# Fitting a minibinder to a Chloroflexota cysteine methyltransferase

This site on a Chloroflexota cysteine methyltransferase sets greasy side chains beside charged ones. A binder must cover the former without stranding the latter away from water or a partner.

Target sequence: MNKPISTFQEIYAFVSQVPPGKVTTYGQVARKIGVNNPKVVGYALNSEAMPDYVPWHRVINSKGTVSKRNLGNGELLQEKLLISEGIKFDETKKIEMKDHLLDI

Starting binder, 81 residues: QEEEREREERALEVKEEFIRFASAAFAKGDLSEREMRRLRRAWRILQRPAPGPPVSSAERRLEEFLERQFEEAELEERRSQ

Predicted structure:
């Protein structure tokens, strides 16, 4: 007997498919899952319930920059994780989206 | 290839930098539960798909301290739930 998958679980499942070297955006996730409000993606990724295997660091804003909400120096932490996976940032701290944005 | 070696070197540098940063944050003692959870999650990402090569001996004691802190925090979280 299967339980319905929650919206958070759908978000985690999609985000978990983003490979190293690629990123997605809050808006892209929201559109893929079928939720109107991208903030729901942010809530899911900040939840105590998020499994530790979910690559939350691969979700960035639509401007191509990292979120500042991860820690006091949160942008530094997320940026470092992405750099370790081969993501390249330009001099304005933007990711070249044509090279790294997930195709869906 | 040289690109793969460069990527591995960068990943090790990030891991060692994280170990120093997180160990200092734990030693300072002002981490909130949310901040600790974020550090734990970042640590798990740096160790995927498997733990990388060992850090330098200079950082090994800090790594062991850090792993103990994350284990203790995880156990405390389970008791609270």
């Amino acid at each position: 007997m299967n339980k319905p998958i929650s919206t958070f679980q759908e978000i985690y499942a999609f985000v978990s498919q983003v490979p190293p070297g690629k990123v997605t955006t809050y808006g892209q996730v929201a559109r893929k899952i079928g939720v109107n409000n991208p903030k729901v993606v942010g809530y899911a990724l900040n939840s105590e319930a998020m499994p530790d295997y979910v690559p939350w660091h691969r979700v960035i804003n639509s401007k191509g920059t990292v979120s500042k909400r991860n820690l006091g120096n949160g942008e530094l932490l997320q940026e470092k994780l992405l750099i370790s996976e081969g993501i390249k940032f330009d001099e304005t701290k933007k990711i070249e989206m044509k090279d790294h944005l997930l195709d869906i | 290839q040289e690109e793969e070696r460069e990527r591995e070197e960068r990943a090790l540098e990030v891991k060692e930098e994280f170990i120093r940063f997180a160990s200092a944050a734990f030693a300072k003692g002002d981490l909130s539960e949310r901040e600790m959870r974020r550090l734990r999650r970042a640590w798990r990402i740096l160790q995927r798909p498997a733990p990388g090569p060992p850090v330098s001996s200079a950082e090994r004691r800090l790594e062991e301290f850090l792993e103990r802190q994350f284990e203790e925090a995880e156990l405390e979280e389970r008791r609270s739930q």

All structures and binding outcomes here are computed, not measured. Each round makes replacements in the template, the best binder up to that point.

## Round 1

F21V and L46V shrink two binder residues: F21 in helix 1 touches target L71, and L46 in helix 2 touches target L81. If only improved binding earns a place, does this pair qualify?

Prediction: It doesn't; binding goes down. No reliable pose emerges, perhaps because valine reaches less far.

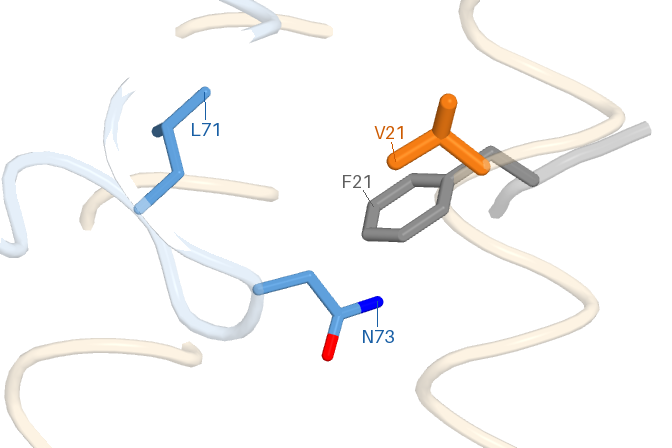
F21V near target L71 and N73, with the old side chain gray, the new one orange and target residues blue. Only one of the repeated predictions is pictured each time, with dashes for its possible hydrogen bonds; the text goes by what most predictions agree on, which may be fewer bonds.

## Round 2

V14 in helix 1 meets target K80 and S84. In helix 2, W43 has no stable partner, while I45 meets target W56, H57 and L81. Does combining V14I, W43Y and I45V gain or lose affinity?

Prediction: It loses a great deal. The binder's placement becomes uncertain, so contacts cannot identify the cause.

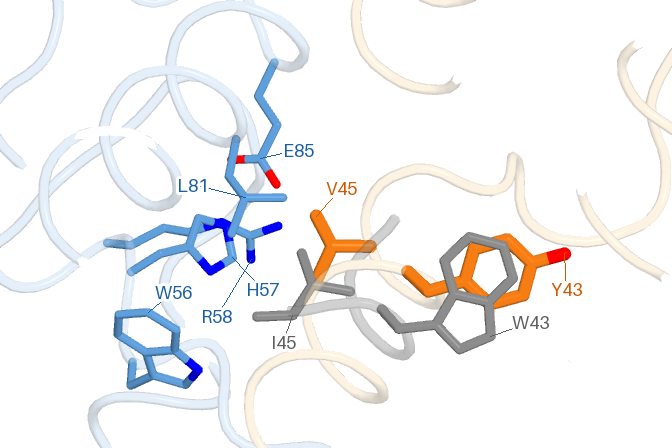
I45V and W43Y with target W56, H57 and L81.

## Round 3

In helix 2, E35 rests against target L71, and A42 against L77 and L81. What's the verdict on E35K with A42P?

Prediction: Unfavourable, with much weaker binding. No dependable pose forms. Proline lacks the backbone hydrogen a helix needs, making it the likelier culprit.

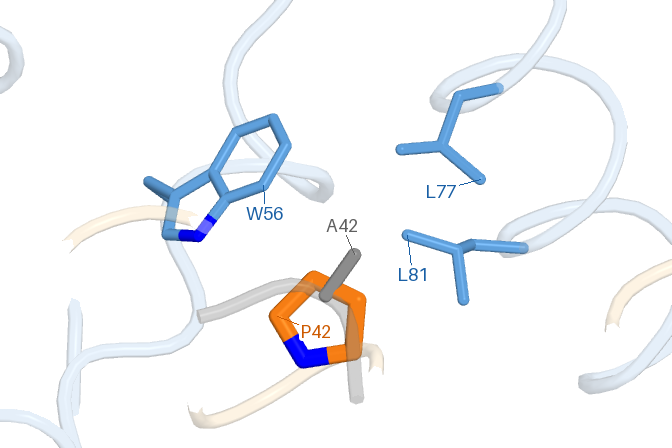
A42P with target W56, L77 and L81.

## Round 4

V14 contacts target K80 and S84, while P49 in helix 2 has no consistent contact. Does V14I with P49A retain, exceed or fall short of the template's binding?

Prediction: It far exceeds it. I14 additionally reaches target I83, and A49 meets S84. Binder E3 gains a salt bridge to K88, and R7 a hydrogen bond to the S84 backbone. Fuller packing and a more regular helix may both contribute. Both replacements enter the template.

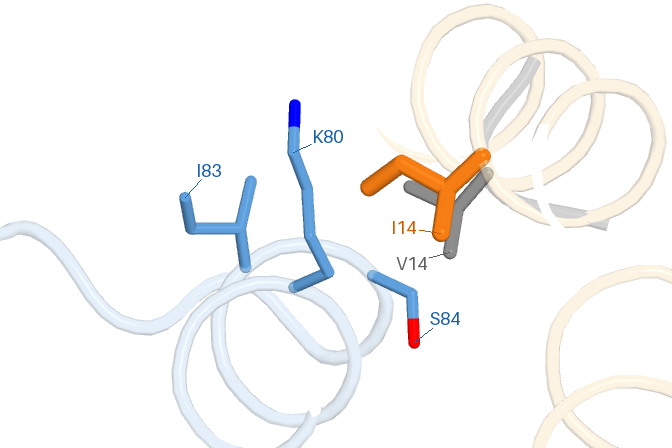
V14I with target K80, I83 and S84.

## Round 5

F18 in helix 1 lies against target L77, and E35 against L71. Can F18M with E35W be regarded as beneficial?

Prediction: No, it is strongly detrimental. Both contacts persist, but binder E3 and R7 lose their bonds to target K88 and S84. Altered shapes may shift helix 1.

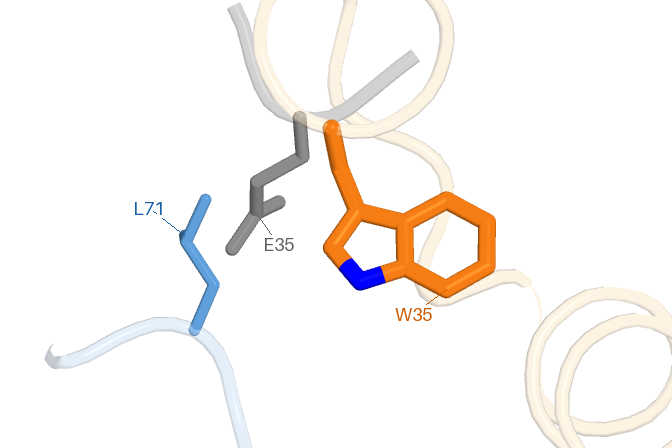
E35W beside target L71.

## Round 6

R7 in helix 1 bonds to the target's S84 backbone and touches E85 and G86; L46 meets target L81. Is R7N with L46F deleterious?

Prediction: Yes, severely. The complex has no trustworthy arrangement. Asparagine may be too short, phenylalanine too bulky, or both.

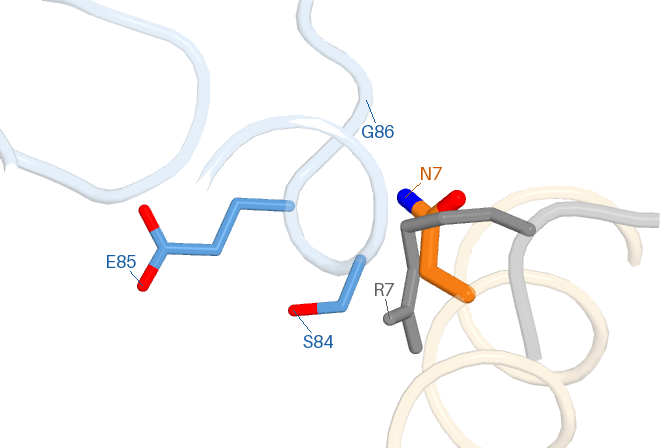
R7N with target S84, E85 and G86.

## Round 7

E35 touches target L71, and I45 touches H57 and L81. With room only for improvements, does E35Q with I45L qualify?

Prediction: It doesn't; binding drops sharply. Q35 merely grazes target N73. L45 keeps both partners, yet binder E3 and R7 lose their bonds. Leucine's different branching might reseat the binder.

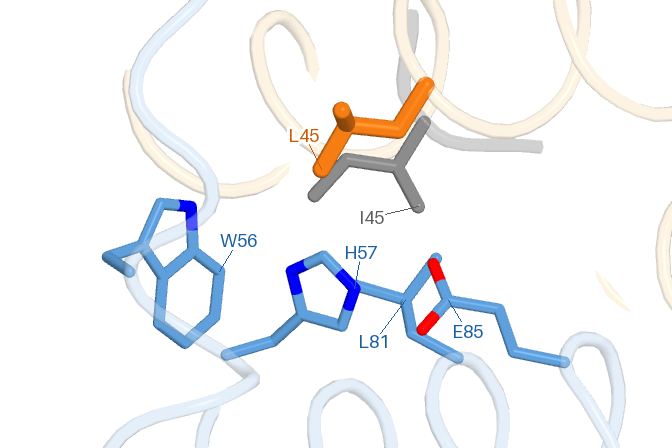
I45L with target H57 and L81.

## Round 8

R10 in helix 1 sits near the target's like-charged K80. R38 in helix 2 hydrogen-bonds to target N46 and the backbone of R69, another positive residue. Does R10Q with R38Q gain or lose affinity?

Prediction: It loses affinity. Q10 meets target I83, but Q38 has no lasting partner and binder E3's salt bridge disappears. Lost contacts may outweigh relieved repulsion.

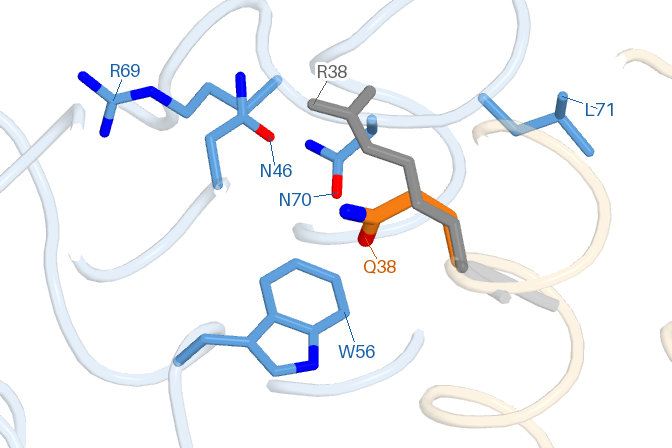
R38Q with target N46, R69 and L71.

## Round 9

I14 spans target K80, I83 and S84, while L39 in helix 2 meets L71. What's the verdict on I14T with L39I?

Prediction: Unfavourable, with weaker binding. T14 keeps only S84, and I39 leaves L71 to brush L77. Reduced nonpolar coverage is a plausible cause.

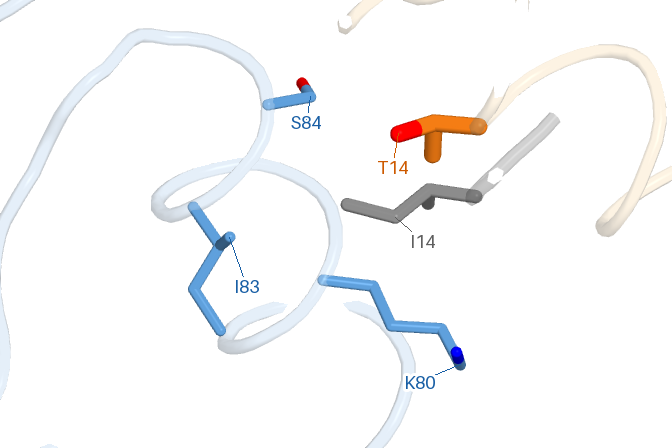
I14T with target K80, I83 and S84.

## Round 10

F18 covers target L77. R34 in helix 2 hydrogen-bonds to target N46, near the positive R69. How does F18V with R34H compare with the template?

Prediction: It falls far short. V18 still touches L77, but H34 finds no regular partner, and binder R7 loses its bond to S84. Both side chains may be too small.

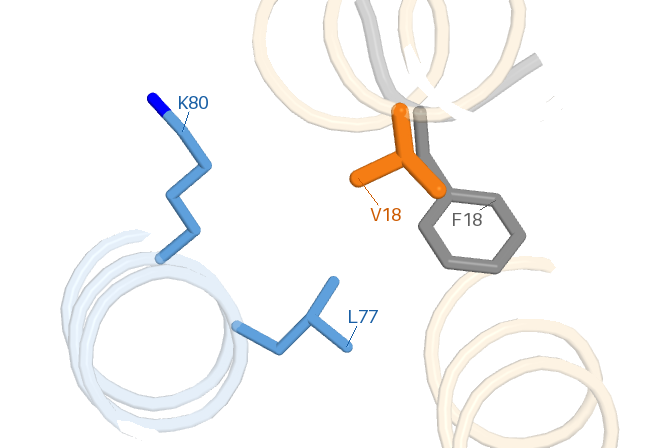
F18V with target L77 and K80.

## Round 11

E3 in helix 1 pairs with target K88, and loop residue L31 has no fixed partner. R41 in helix 2 bonds to the target's M50 backbone and pairs with D52. Are E3L, L31V and R41Q together beneficial?

Prediction: No, they are inconsequential, and the template stands. L3 and V31 make no persistent contact. Q41 touches D52 and hydrogen-bonds to target W56, possibly offsetting the two lost salt bridges.

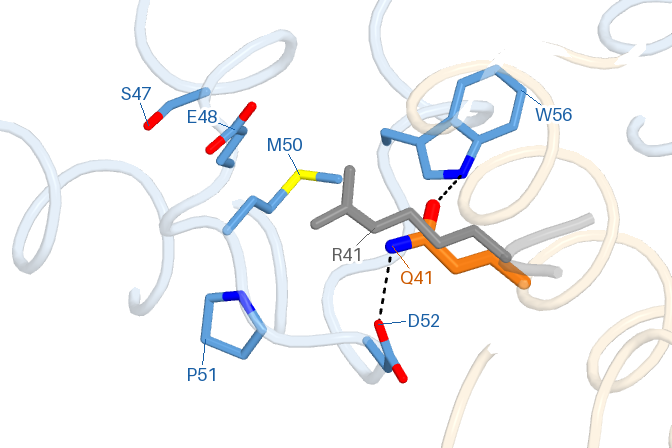
R41Q with target M50, D52 and W56.

## Round 12

E3 pairs with target K88, while R7 bonds to the S84 backbone and lies along E85 and G86. Is E3M with R7Q deleterious?

Prediction: Yes, it is. M3 loses K88; Q7 bonds to the I83 and S84 backbones but leaves E85. Since round 11 tolerates losing E3, arginine's reach or charge probably matters more.

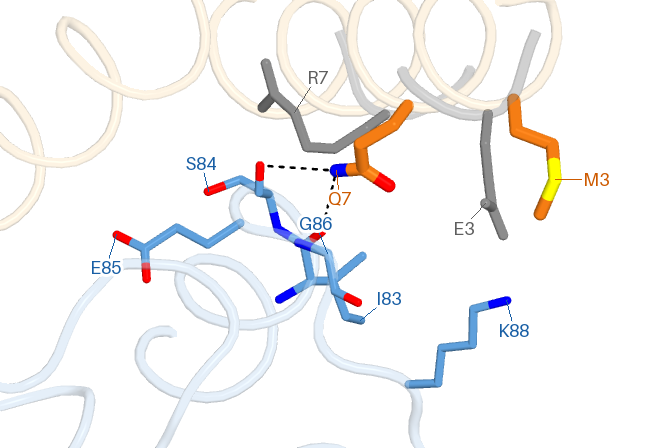
R7Q and E3M with target I83, S84, E85 and K88.

## Round 13

R34 bonds to target N46, and E35 touches L71. If only gains are worth keeping, does R34F with E35A qualify?

Prediction: It doesn't; binding goes down. Neither newcomer holds a contact, and binder L39 also leaves L71. This edge of the interface seems to loosen.

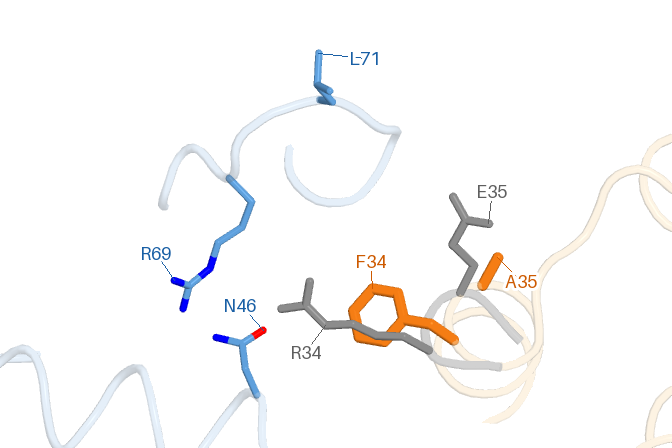
R34F and E35A with target N46, R69 and L71.

## Round 14

E9 in helix 1 has no steady partner. R38 bonds to target N46 and the backbone of like-charged R69, and I45 meets H57 and L81. Does combining E9R, R38M and I45V gain or lose affinity?

Prediction: It gains affinity. R9 stays unengaged, M38 settles against target L71 and L77, and V45 adds E85. Methionine may supply greasy packing that glutamine could not, although no replacement is isolated. All three enter the template. Both V14I and I45V from round 2 are now present, casting suspicion on W43Y, though the background differs.

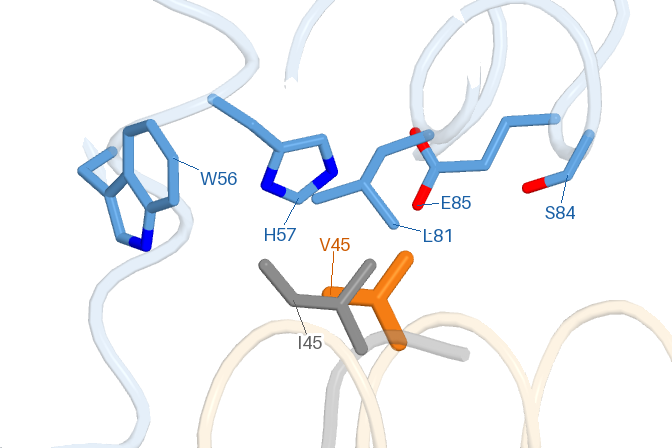
I45V with target H57, L81 and E85.

## Round 15

F18 rests on target L77; loop residue P53 and helix 3's E59 lack stable target contacts. What's the verdict on F18L, P53A and E59D?

Prediction: Unfavourable, with far weaker binding. L18 still meets L77 and the other two remain unengaged, but binder E3 and R7 lose their bonds. This recurs with every F18 replacement, suggesting the ring helps position helix 1.

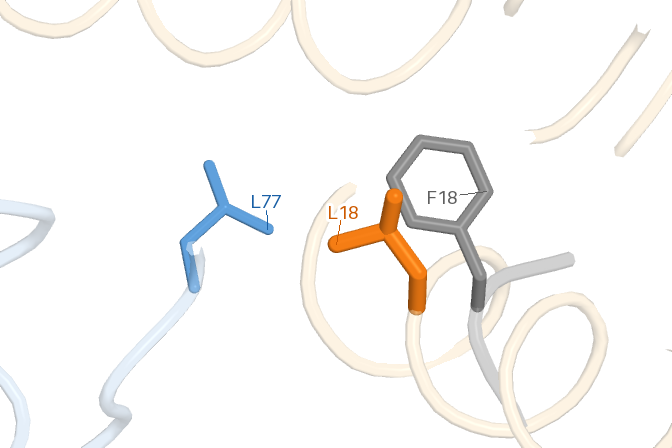
F18L beside target L77.

## Round 16

R7 bonds to the target's S84 backbone beside E85 and G86, and R40 in helix 2 forms a salt bridge with target D52. Does R7Y with R40L retain, exceed or fall short of the template's binding?

Prediction: It falls far short. Y7 preserves the backbone bond, while L40 only skims D52. Removing two positive charges near acidic target residues may explain the loss.

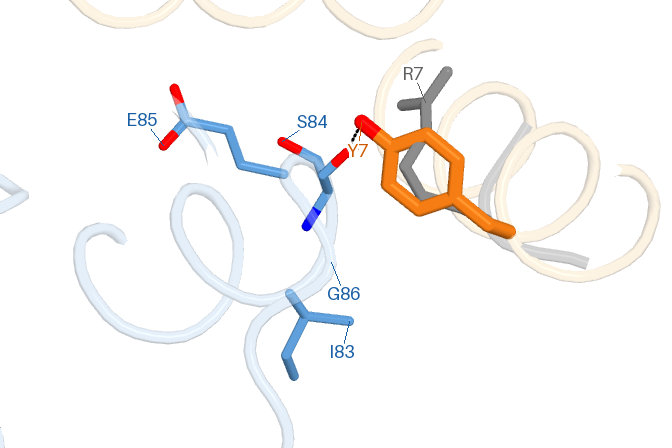
R7Y with target S84, E85 and G86.

## Round 17

R10 now just brushes target I83, while P53 and helix 3's E64 hold no target contact. Can R10Q, P53A and E64R be regarded as beneficial?

Prediction: No, they are inconsequential, and the template stands. Q10 rests on I83; the others remain unengaged. This tolerance points toward R38Q in round 8 and F18L in round 15 as the likelier liabilities.

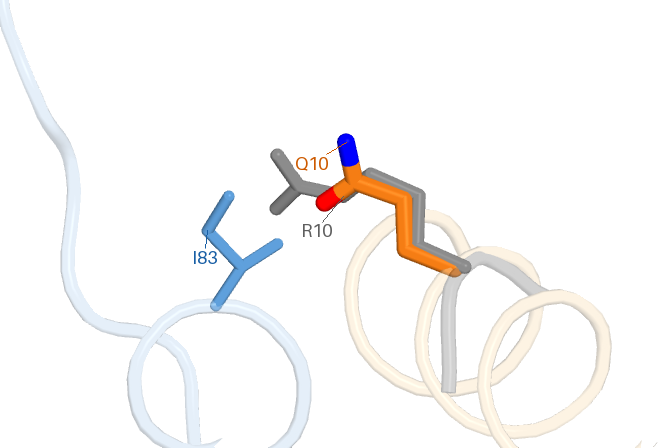
R10Q beside target I83.

## What the target wants

The best design comes from round 14 and carries E9R, V14I, R38M, I45V and P49A. It has a confidently modelled interface and far better predicted binding than the start.

Final binder: QEEERERERRALEIKEEFIRFASAAFAKGDLSEREMRMLRRAWRVLQRAAPGPPVSSAERRLEEFLERQFEEAELEERRSQ

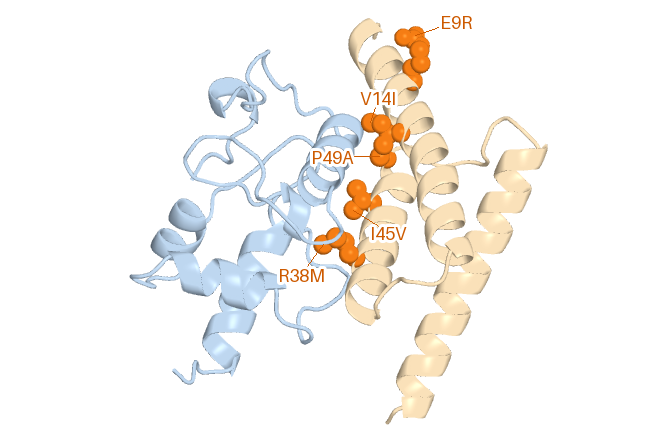
The final complex, with the target pale blue, the binder pale orange and changed side chains as orange spheres.

The predictions favor a closely fitted nonpolar core. Binder F18, M38, L39, A42, V45 and L46 cover target L71, L77 and L81, while I14 and the small A11 and A49 gather around target S84.

Around that core, they favor long, positive side chains: binder R7 at the target's S84 backbone, R34 at N46, and R40, R41 and R44 by D52. Binder R41 tolerates glutamine in one combination, and E3's salt bridge appears dispensable.

They disfavor proline within helix 2, a polar residue at binder position 14, and replacing R7, F18, R34, E35 or L46. Every replacement comes in company, so these individual preferences remain inferences.